Interviewer: What surface does the binder cover on its target, the bacterial large ribosomal subunit protein bL21?

Designer: It covers several strands and adjoining loops, where hydrophobic side chains lie among polar and positively charged ones. All the structures and binding verdicts here come from computation, not measurement.

Interviewer: The target sequence is: MYAICNLKGHQVKVRPDETIKVQYRGDTKPGDIIVLDDILLLHNGKELKIGKPTVSAKVHAKVVEHGRDPKVIVFRKKKRTEYKKHKGHKQWFTLLHIEKIEAN

The starting binder, a nanobody, is: QVQLVESGGGLVRTGGSLRLSCAASGSVDRLSLFKWYRQAPGLQREWIATILDDDIIEYASSVEGRFTGSRENEETVYLYLNNLEPEDTAVYYCEVFLLLTRESYWGQGTQVTVSS

Backbone model:
Amino acid sequence: MYAICNLKGHQVKVRPDETIKVQYRGDTKPGDIIVLDDILLLHNGKELKIGKPTVSAKVHAKVVEHGRDPKVIVFRKKKRTEYKKHKGHKQWFTLLHIEKIEAN
Amino acid sequence: QVQLVESGGGLVRTGGSLRLSCAASGSVDRLSLFKWYRQAPGLQREWIATILDDDIIEYASSVEGRFTGSRENEETVYLYLNNLEPEDTAVYYCEVFLLLTRESYWGQGTQVTVSS
């Protein structure tokens, strides 16, 4: 069983008992349960349901933690010249543990 | 806007195999839904497969066990046609369905002809 959720314009595939990394949800704290109800697609193990515009289903997710992405340093290498471009910005994220997918 | 091009069709003998491909250009992401259809002359278009990724594929009963779908990347899917029979002769079409916008785009089709 799996679902595809729309999270503020980002599509995320989820399965029960899976931990996913999503855009920071600063209004939550570890241990909170949130419900994702913008379900675009659901596979219940036997058939594939496509939303019109959404599928009648809910995803229950537990907030595990909030964190920051590691800083990424991108180099552009030329033949005999290497220059360093620092694009150091730290983006916050939220880890969600998928507790269950409730299909109607 | 998305454009689709099917390829890989041709003439084969009964029992032969072909690999069809569907290549998208434009804004297609990993979570777009690809579908394969076919249309024999004078008949209605028949759904034959739906592909999201390699472990999320559905087939029509008429082709299950003989045809195998796969997804190479965000823009490309394949359909492997095995143990072909004359009744598999058709134009094969690819559709991509964008889950978020609910838009569908179609290719122009690729001809598969299976001779006795």

How does the comparison work?

Designer: Each trial alters the template, meaning the best design so far, and is judged against it. Numbering is sequential along each chain, with no antibody scheme. The starting design has no reliably predicted placement on the target.

Interviewer: The first trial changes L to S at position 31 in CDR1 and L to T at position 99 in CDR3. What happens?

Designer: The model makes it less likely to bind. Both substitutions trade leucine for a small polar side chain, but neither design docks convincingly, so contacts cannot explain the drop.

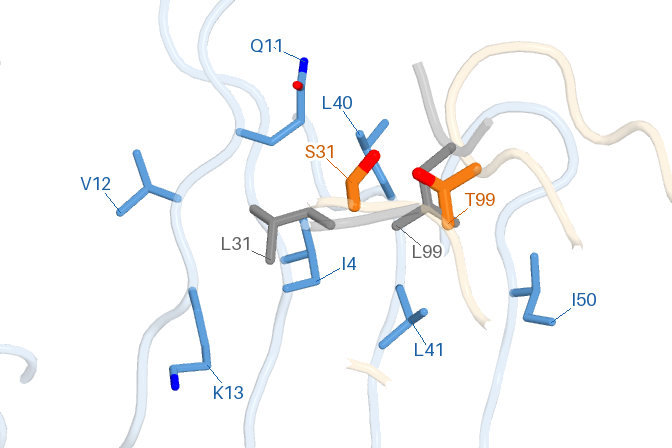
L to S at 31 and L to T at 99 near target I4, Q11, K13 and L40, with old side chains gray, new ones orange and target residues blue. The close-ups each come from a single predicted structure, whose polar contacts are dashed; the description keeps to bonds found in a majority of the models.

Interviewer: What about T to W at position 50 in CDR2, with L to D at position 99?

Designer: Binding is again less likely, by the model. One substitution adds bulk and the other adds charge, yet the placement stays too uncertain to interpret.

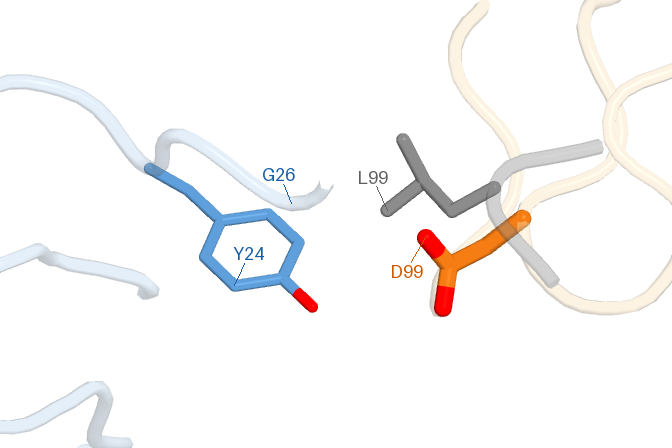
L to D at 99 near target Y24 and G26, with the old binder laid onto the new pose.

Interviewer: And L to V at position 31, with L to A at position 99?

Designer: That also lowers the predicted chance of binding. Both side chains stay hydrophobic but shrink, and there is still no dependable pose. We keep the starting template.

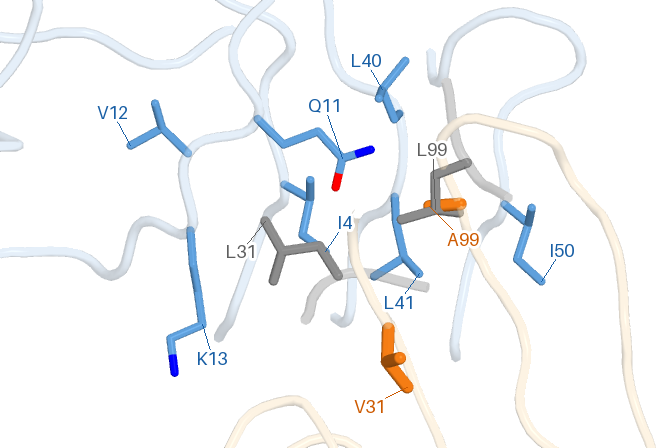
L to V at 31 and L to A at 99, with target I4, Q11, K13, L40 and L41.

Interviewer: Next is S to A at position 32 in CDR1, with D to E at position 55 in CDR2.

Designer: This design is far more likely to bind, by the model, and becomes the template. A credible pose appears, with binder L31, L52 and L99 gathered around target I4, and binder D53 forming a salt bridge to target K13. A32 makes no consistent contact, while E55 only grazes target Y2 and R15. Glutamate's longer reach may help, or alanine may settle the loop, but the two cannot be separated.

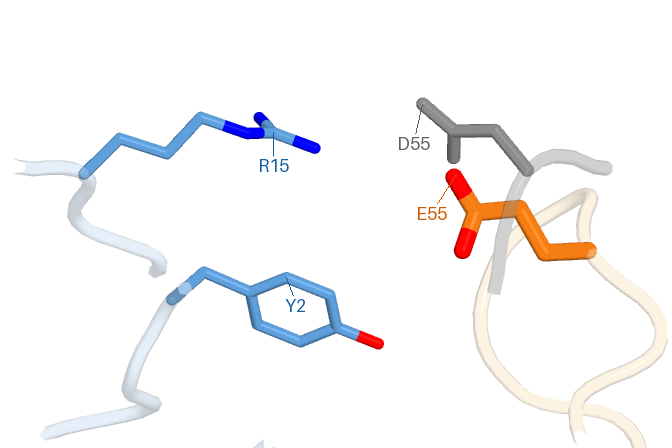
D to E at 55, with target Y2 and R15.

Interviewer: Suppose we change D to Y at position 53 in CDR2, and E back to D at position 55?

Designer: Predicted binding becomes much less likely, and the pose is no longer trustworthy. Tyrosine cannot replace D53's salt bridge to target K13, and the shorter acid at 55 has less reach toward target R15. Either could matter.

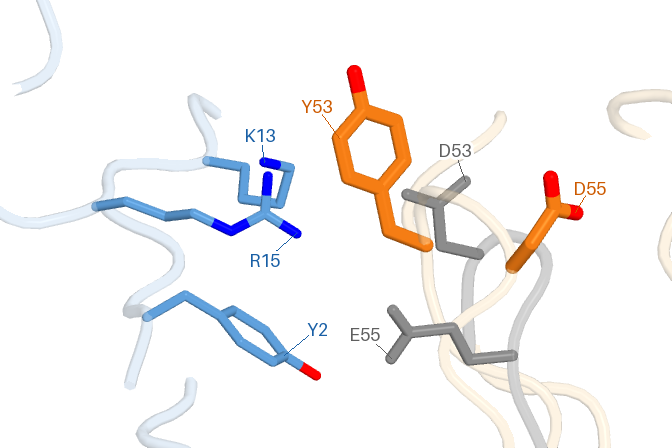
D to Y at 53 and E to D at 55, with target Y2, K13 and R15.

Interviewer: How about L to F at position 52 in CDR2, and L to I at position 99?

Designer: The modelled likelihood of binding falls sharply, with no clear docking. In the template, L52 rests against target Y2, I4 and L41, and L99 against target I4, L40 and L41. Both replacements are hydrophobic, which suggests that shape matters in this patch too.

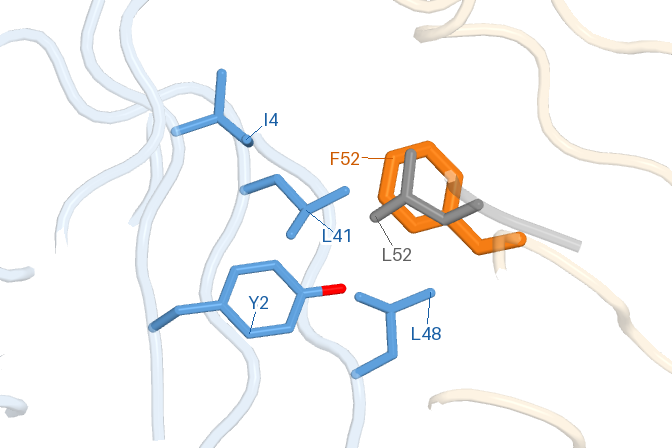
L to F at 52, with target Y2, I4, L41 and L48.

Interviewer: What comes of R to Q at position 30 in CDR1, with L to M at position 100 in CDR3?

Designer: The result is far less likely to bind, by the model, and its placement is uncertain. R30 only brushes target K13, whereas L100 nestles against target N6, G9, Q11 and L40. Flexible methionine might fill that space poorly, though the loss of arginine could also contribute.

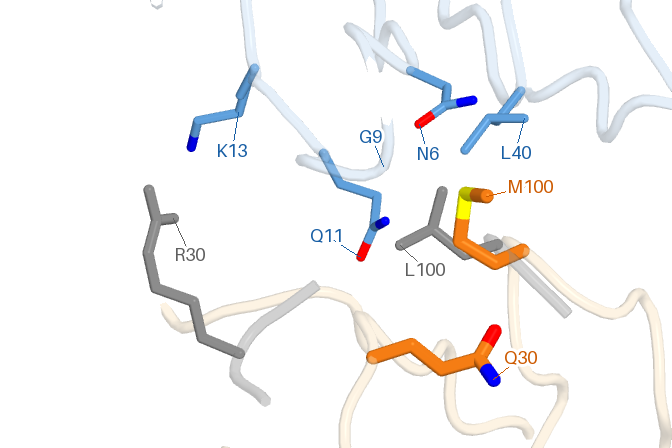
L to M at 100 and R to Q at 30, with target N6, G9, Q11, K13 and L40.

Interviewer: Then D to N at position 29 in CDR1, with R to Y at position 102 in CDR3?

Designer: The model rates binding much less likely and finds no firm pose. In the template, D29 hydrogen-bonds to target Q11, and R102 lies along target K52 and P53. Asparagine can still hydrogen-bond but lacks the charge, and tyrosine is stiffer than arginine, so either may disturb the fit.

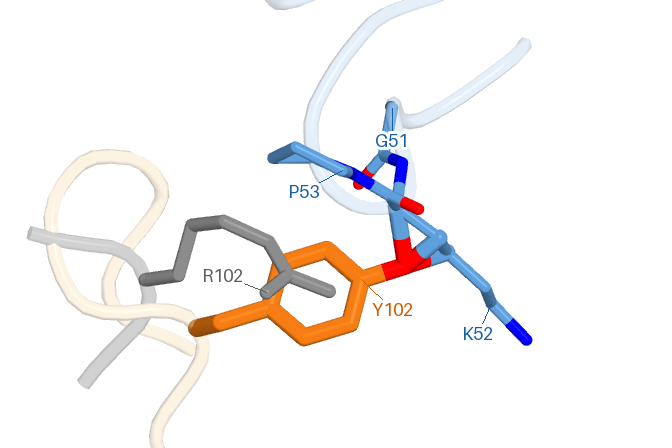
R to Y at 102, with target G51, K52 and P53.

Interviewer: Take R to Y at position 30, and K to I at position 35 in CDR1.

Designer: Its predicted chance of binding is far lower, and the docking becomes unreliable. R30 and K35 make only glancing contact with target K13 and I50 respectively, so the contacts don't account for so large a loss.

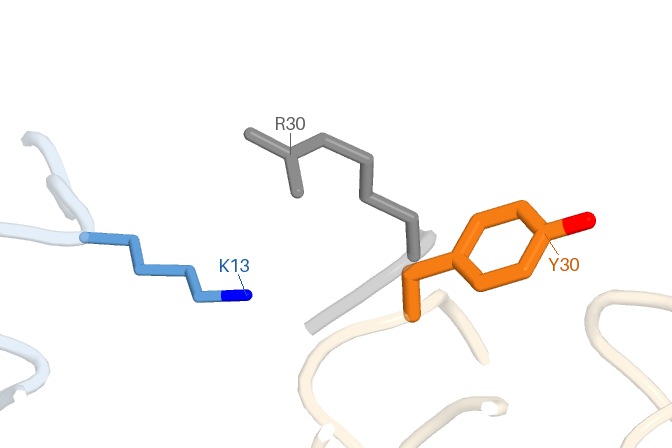
R to Y at 30, with target K13.

Interviewer: What if we change R to D at position 30, and L to E at position 31?

Designer: Binding looks much less likely to the model, which cannot place this design reliably. Acids near target K13 might seem attractive, but L31 sits against target I4 as well as Q11 and K13. Burying a charge there is plausibly costly, although position 30 changes too.

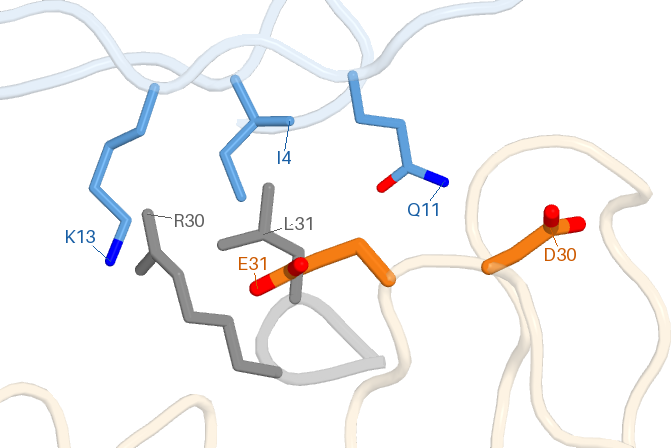
L to E at 31 and R to D at 30, with target I4, Q11 and K13.

Interviewer: Now L to D at position 52, with I to Y at position 57 in CDR2?

Designer: This one is less likely to bind, by the model. D52 hydrogen-bonds to target Y2 but gives up leucine's packing against Y2, I4 and L41. Y57 loses isoleucine's contact with target H43 and L48. Binder L33 and I56 pick up target L41 and H43 respectively, apparently too little to compensate.

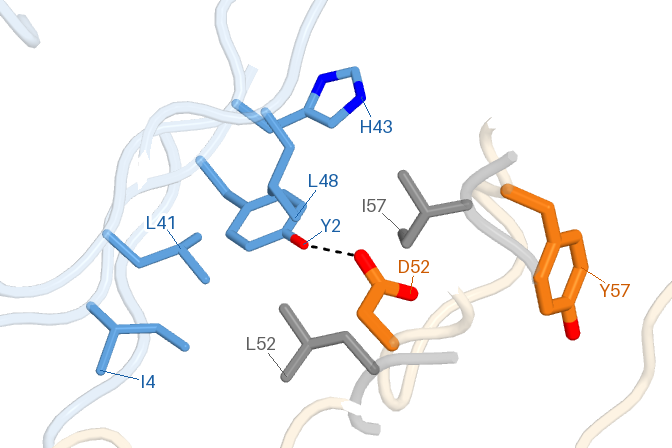
L to D at 52 and I to Y at 57, with target Y2, I4, L41, H43 and L48.

Interviewer: And L to F at position 31, with I to T at position 56 in CDR2?

Designer: The model finds this more likely to bind, so it is our new template. F31 covers target I4, Q11 and K13, as leucine did, with a broader surface. Where I56 had no lasting contact, T56 hydrogen-bonds to target Y2 and leans on L48. Binder E55 gains a salt bridge to target K13, and binder E58 a hydrogen bond to the target's L48 backbone, although L52 loses its packing. Neither substitution can claim the gain alone.

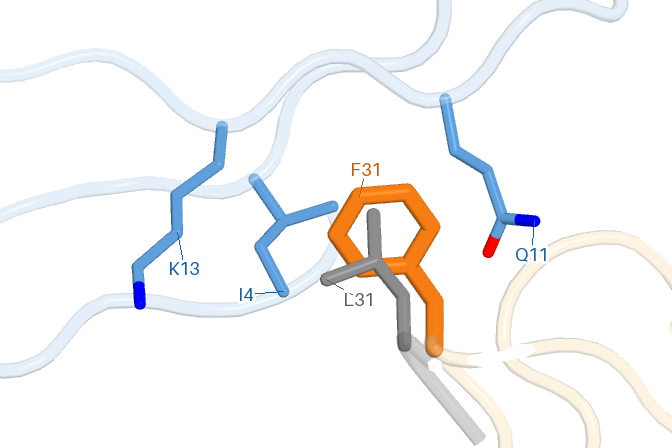
L to F at 31, with target I4, Q11 and K13.

Interviewer: What about E to R at position 55, with F to Q at position 97 in CDR3?

Designer: Modelled binding is far less likely. E55 lies against target Y2 and forms salt bridges with K13 and R15, while arginine holds no stable contact, as charge repulsion would suggest. Q97 only skims target I50, which phenylalanine packed against. T56 loses its contacts too, and new ones elsewhere don't make up the difference.

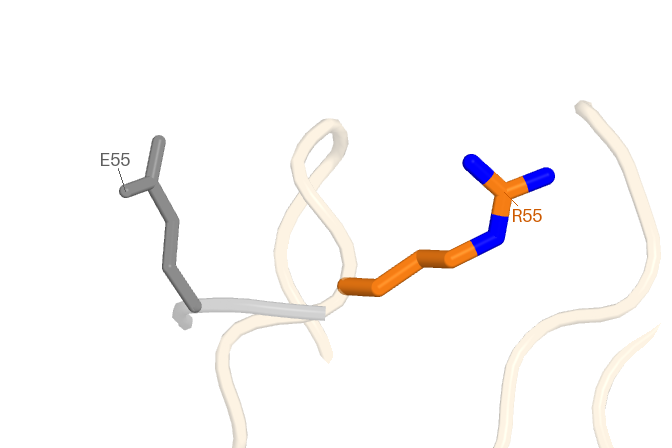
E to R at 55, with the old binder laid onto the new pose and no target residue close enough to draw.

Interviewer: Consider F to Y at position 31, and T to M at position 56.

Designer: Together they leave the design much less likely to bind, by the model. Y31 keeps the ring's contacts and adds target V12. M56 lies against target Y2 and R15 but loses threonine's hydrogen bond. E58's backbone bond also goes, while L52 regains some packing. Lost hydrogen bonds or a poorly accommodated tyrosine hydroxyl might be responsible.

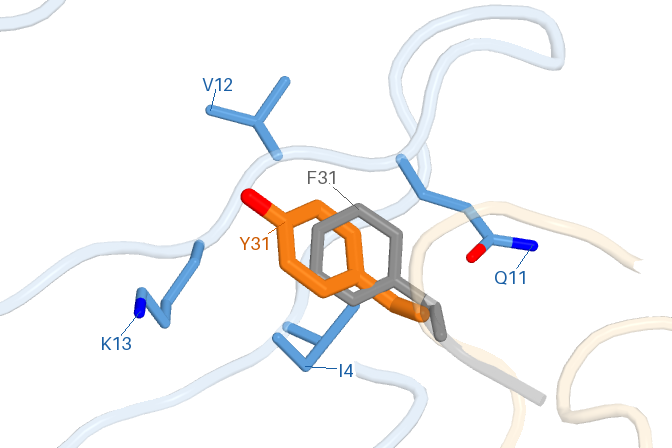
F to Y at 31, with target I4, Q11, V12 and K13.

Interviewer: What follows from V to I at position 28 in CDR1, and I to P at position 57?

Designer: The predicted likelihood of binding rises, and this becomes the template. Neither position steadily touches the target, before or after, so the effect is presumably indirect, perhaps through proline restricting CDR2. L52 returns to target Y2 and I4, while T56 loses its contacts and E58 its backbone bond. Binder R30 also comes close to the like charge of target K13. The contacts alone don't explain the gain.

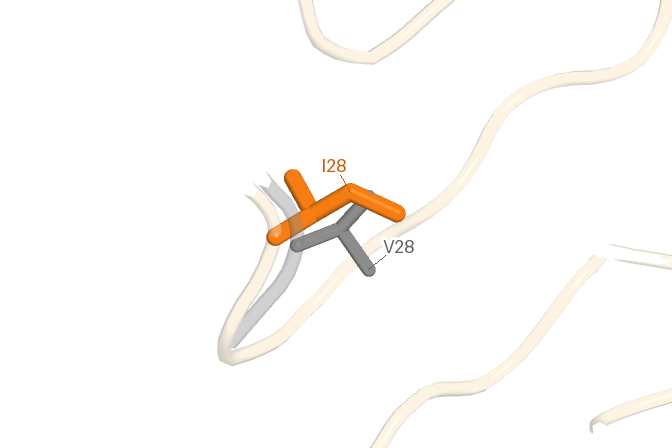
V to I at 28, with no target residue close enough to draw.

Interviewer: How does L to R at position 33 in CDR1 fare, with D to F at position 53?

Designer: It is far less likely to bind in the prediction, with no settled pose. A charge replaces the leucine resting on target I50, and a ring replaces the acid paired with target K13. Both are plausible mismatches.

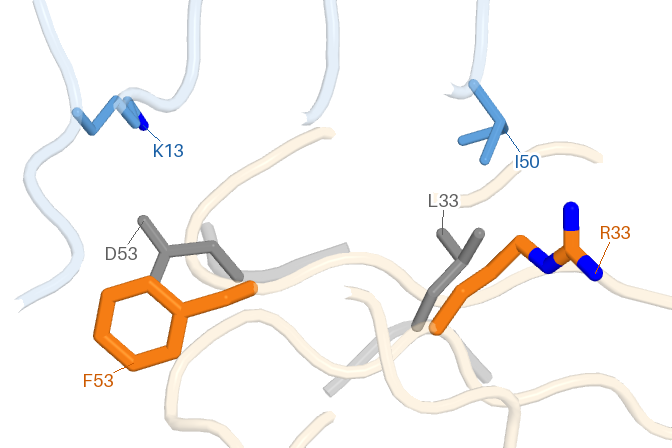
L to R at 33 and D to F at 53, with target K13 and I50.

Interviewer: And L to N at position 52, with L to V at position 100?

Designer: By the model, the chance of binding drops steeply. N52 merely brushes target Y2 and L48, in place of leucine's hydrophobic packing. The shorter V100 keeps target Q11 but loses N6 and L40, and D29's hydrogen bond disappears. Extra packing by binder L33 seems insufficient to offset this.

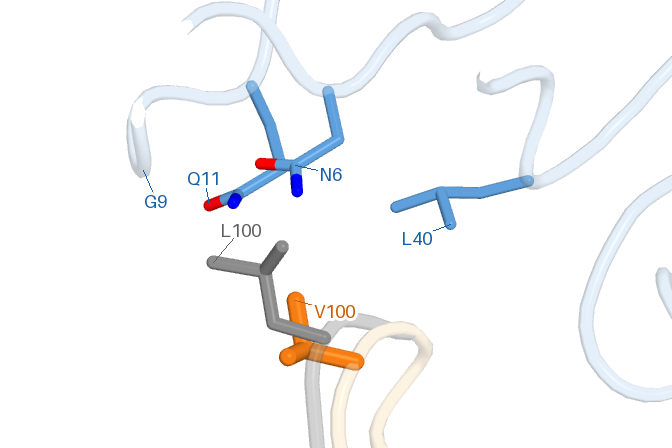
L to V at 100, with target N6, G9, Q11 and L40.

Interviewer: What about D to E at position 29, with D to W at position 53?

Designer: The model judges it much less likely to bind. E29 preserves the hydrogen bond to target Q11. W53 settles against target Y2, I4 and L41 but forfeits the salt bridge to K13. That loss is the likelier cause, since every aromatic tried at 53 accompanies a large drop, though none is tested alone.

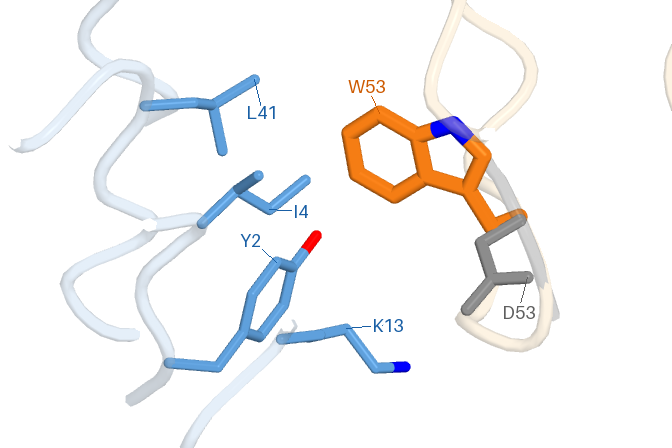
D to W at 53, with target Y2, I4, K13 and L41.

Interviewer: Which design comes out best overall?

Designer: The template carrying I28, F31, A32, E55, T56 and P57. It has a confidently predicted interface and is far more likely to bind than the start, by the model.

Its sequence is: QVQLVESGGGLVRTGGSLRLSCAASGSIDRFALFKWYRQAPGLQREWIATILDDETPEYASSVEGRFTGSRENEETVYLYLNNLEPEDTAVYYCEVFLLLTRESYWGQGTQVTVSS

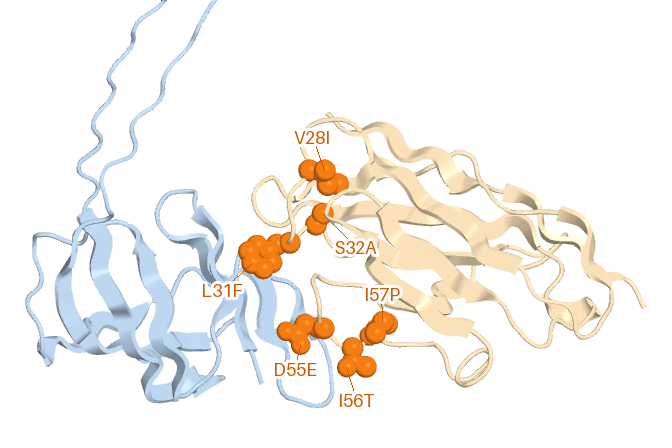
The whole final complex, with the target pale blue, the binder pale orange and side chains that differ from the start as orange spheres.

Interviewer: So what does this target want from a binder?

Designer: The predictions favor a closely fitted hydrophobic center with acids beside it. Binder F31 and leucines at 52, 99 and 100 cover the patch around target I4, L40 and L41, while binder L33 and F97 meet target I50. Binder D53, D54 and E55 pair with target K13, and E55 also reaches R15. Hydrogen bonds run from binder D29, E58 and R102 to target Q11, H43 and the G51 backbone, respectively.

Since the substitutions come in pairs, individual preferences remain inferences. Still, the predictions argue against shrinking those leucines, putting polar or charged groups on the hydrophobic patch, or replacing the acids at 53 and 55 with aromatic or positive side chains.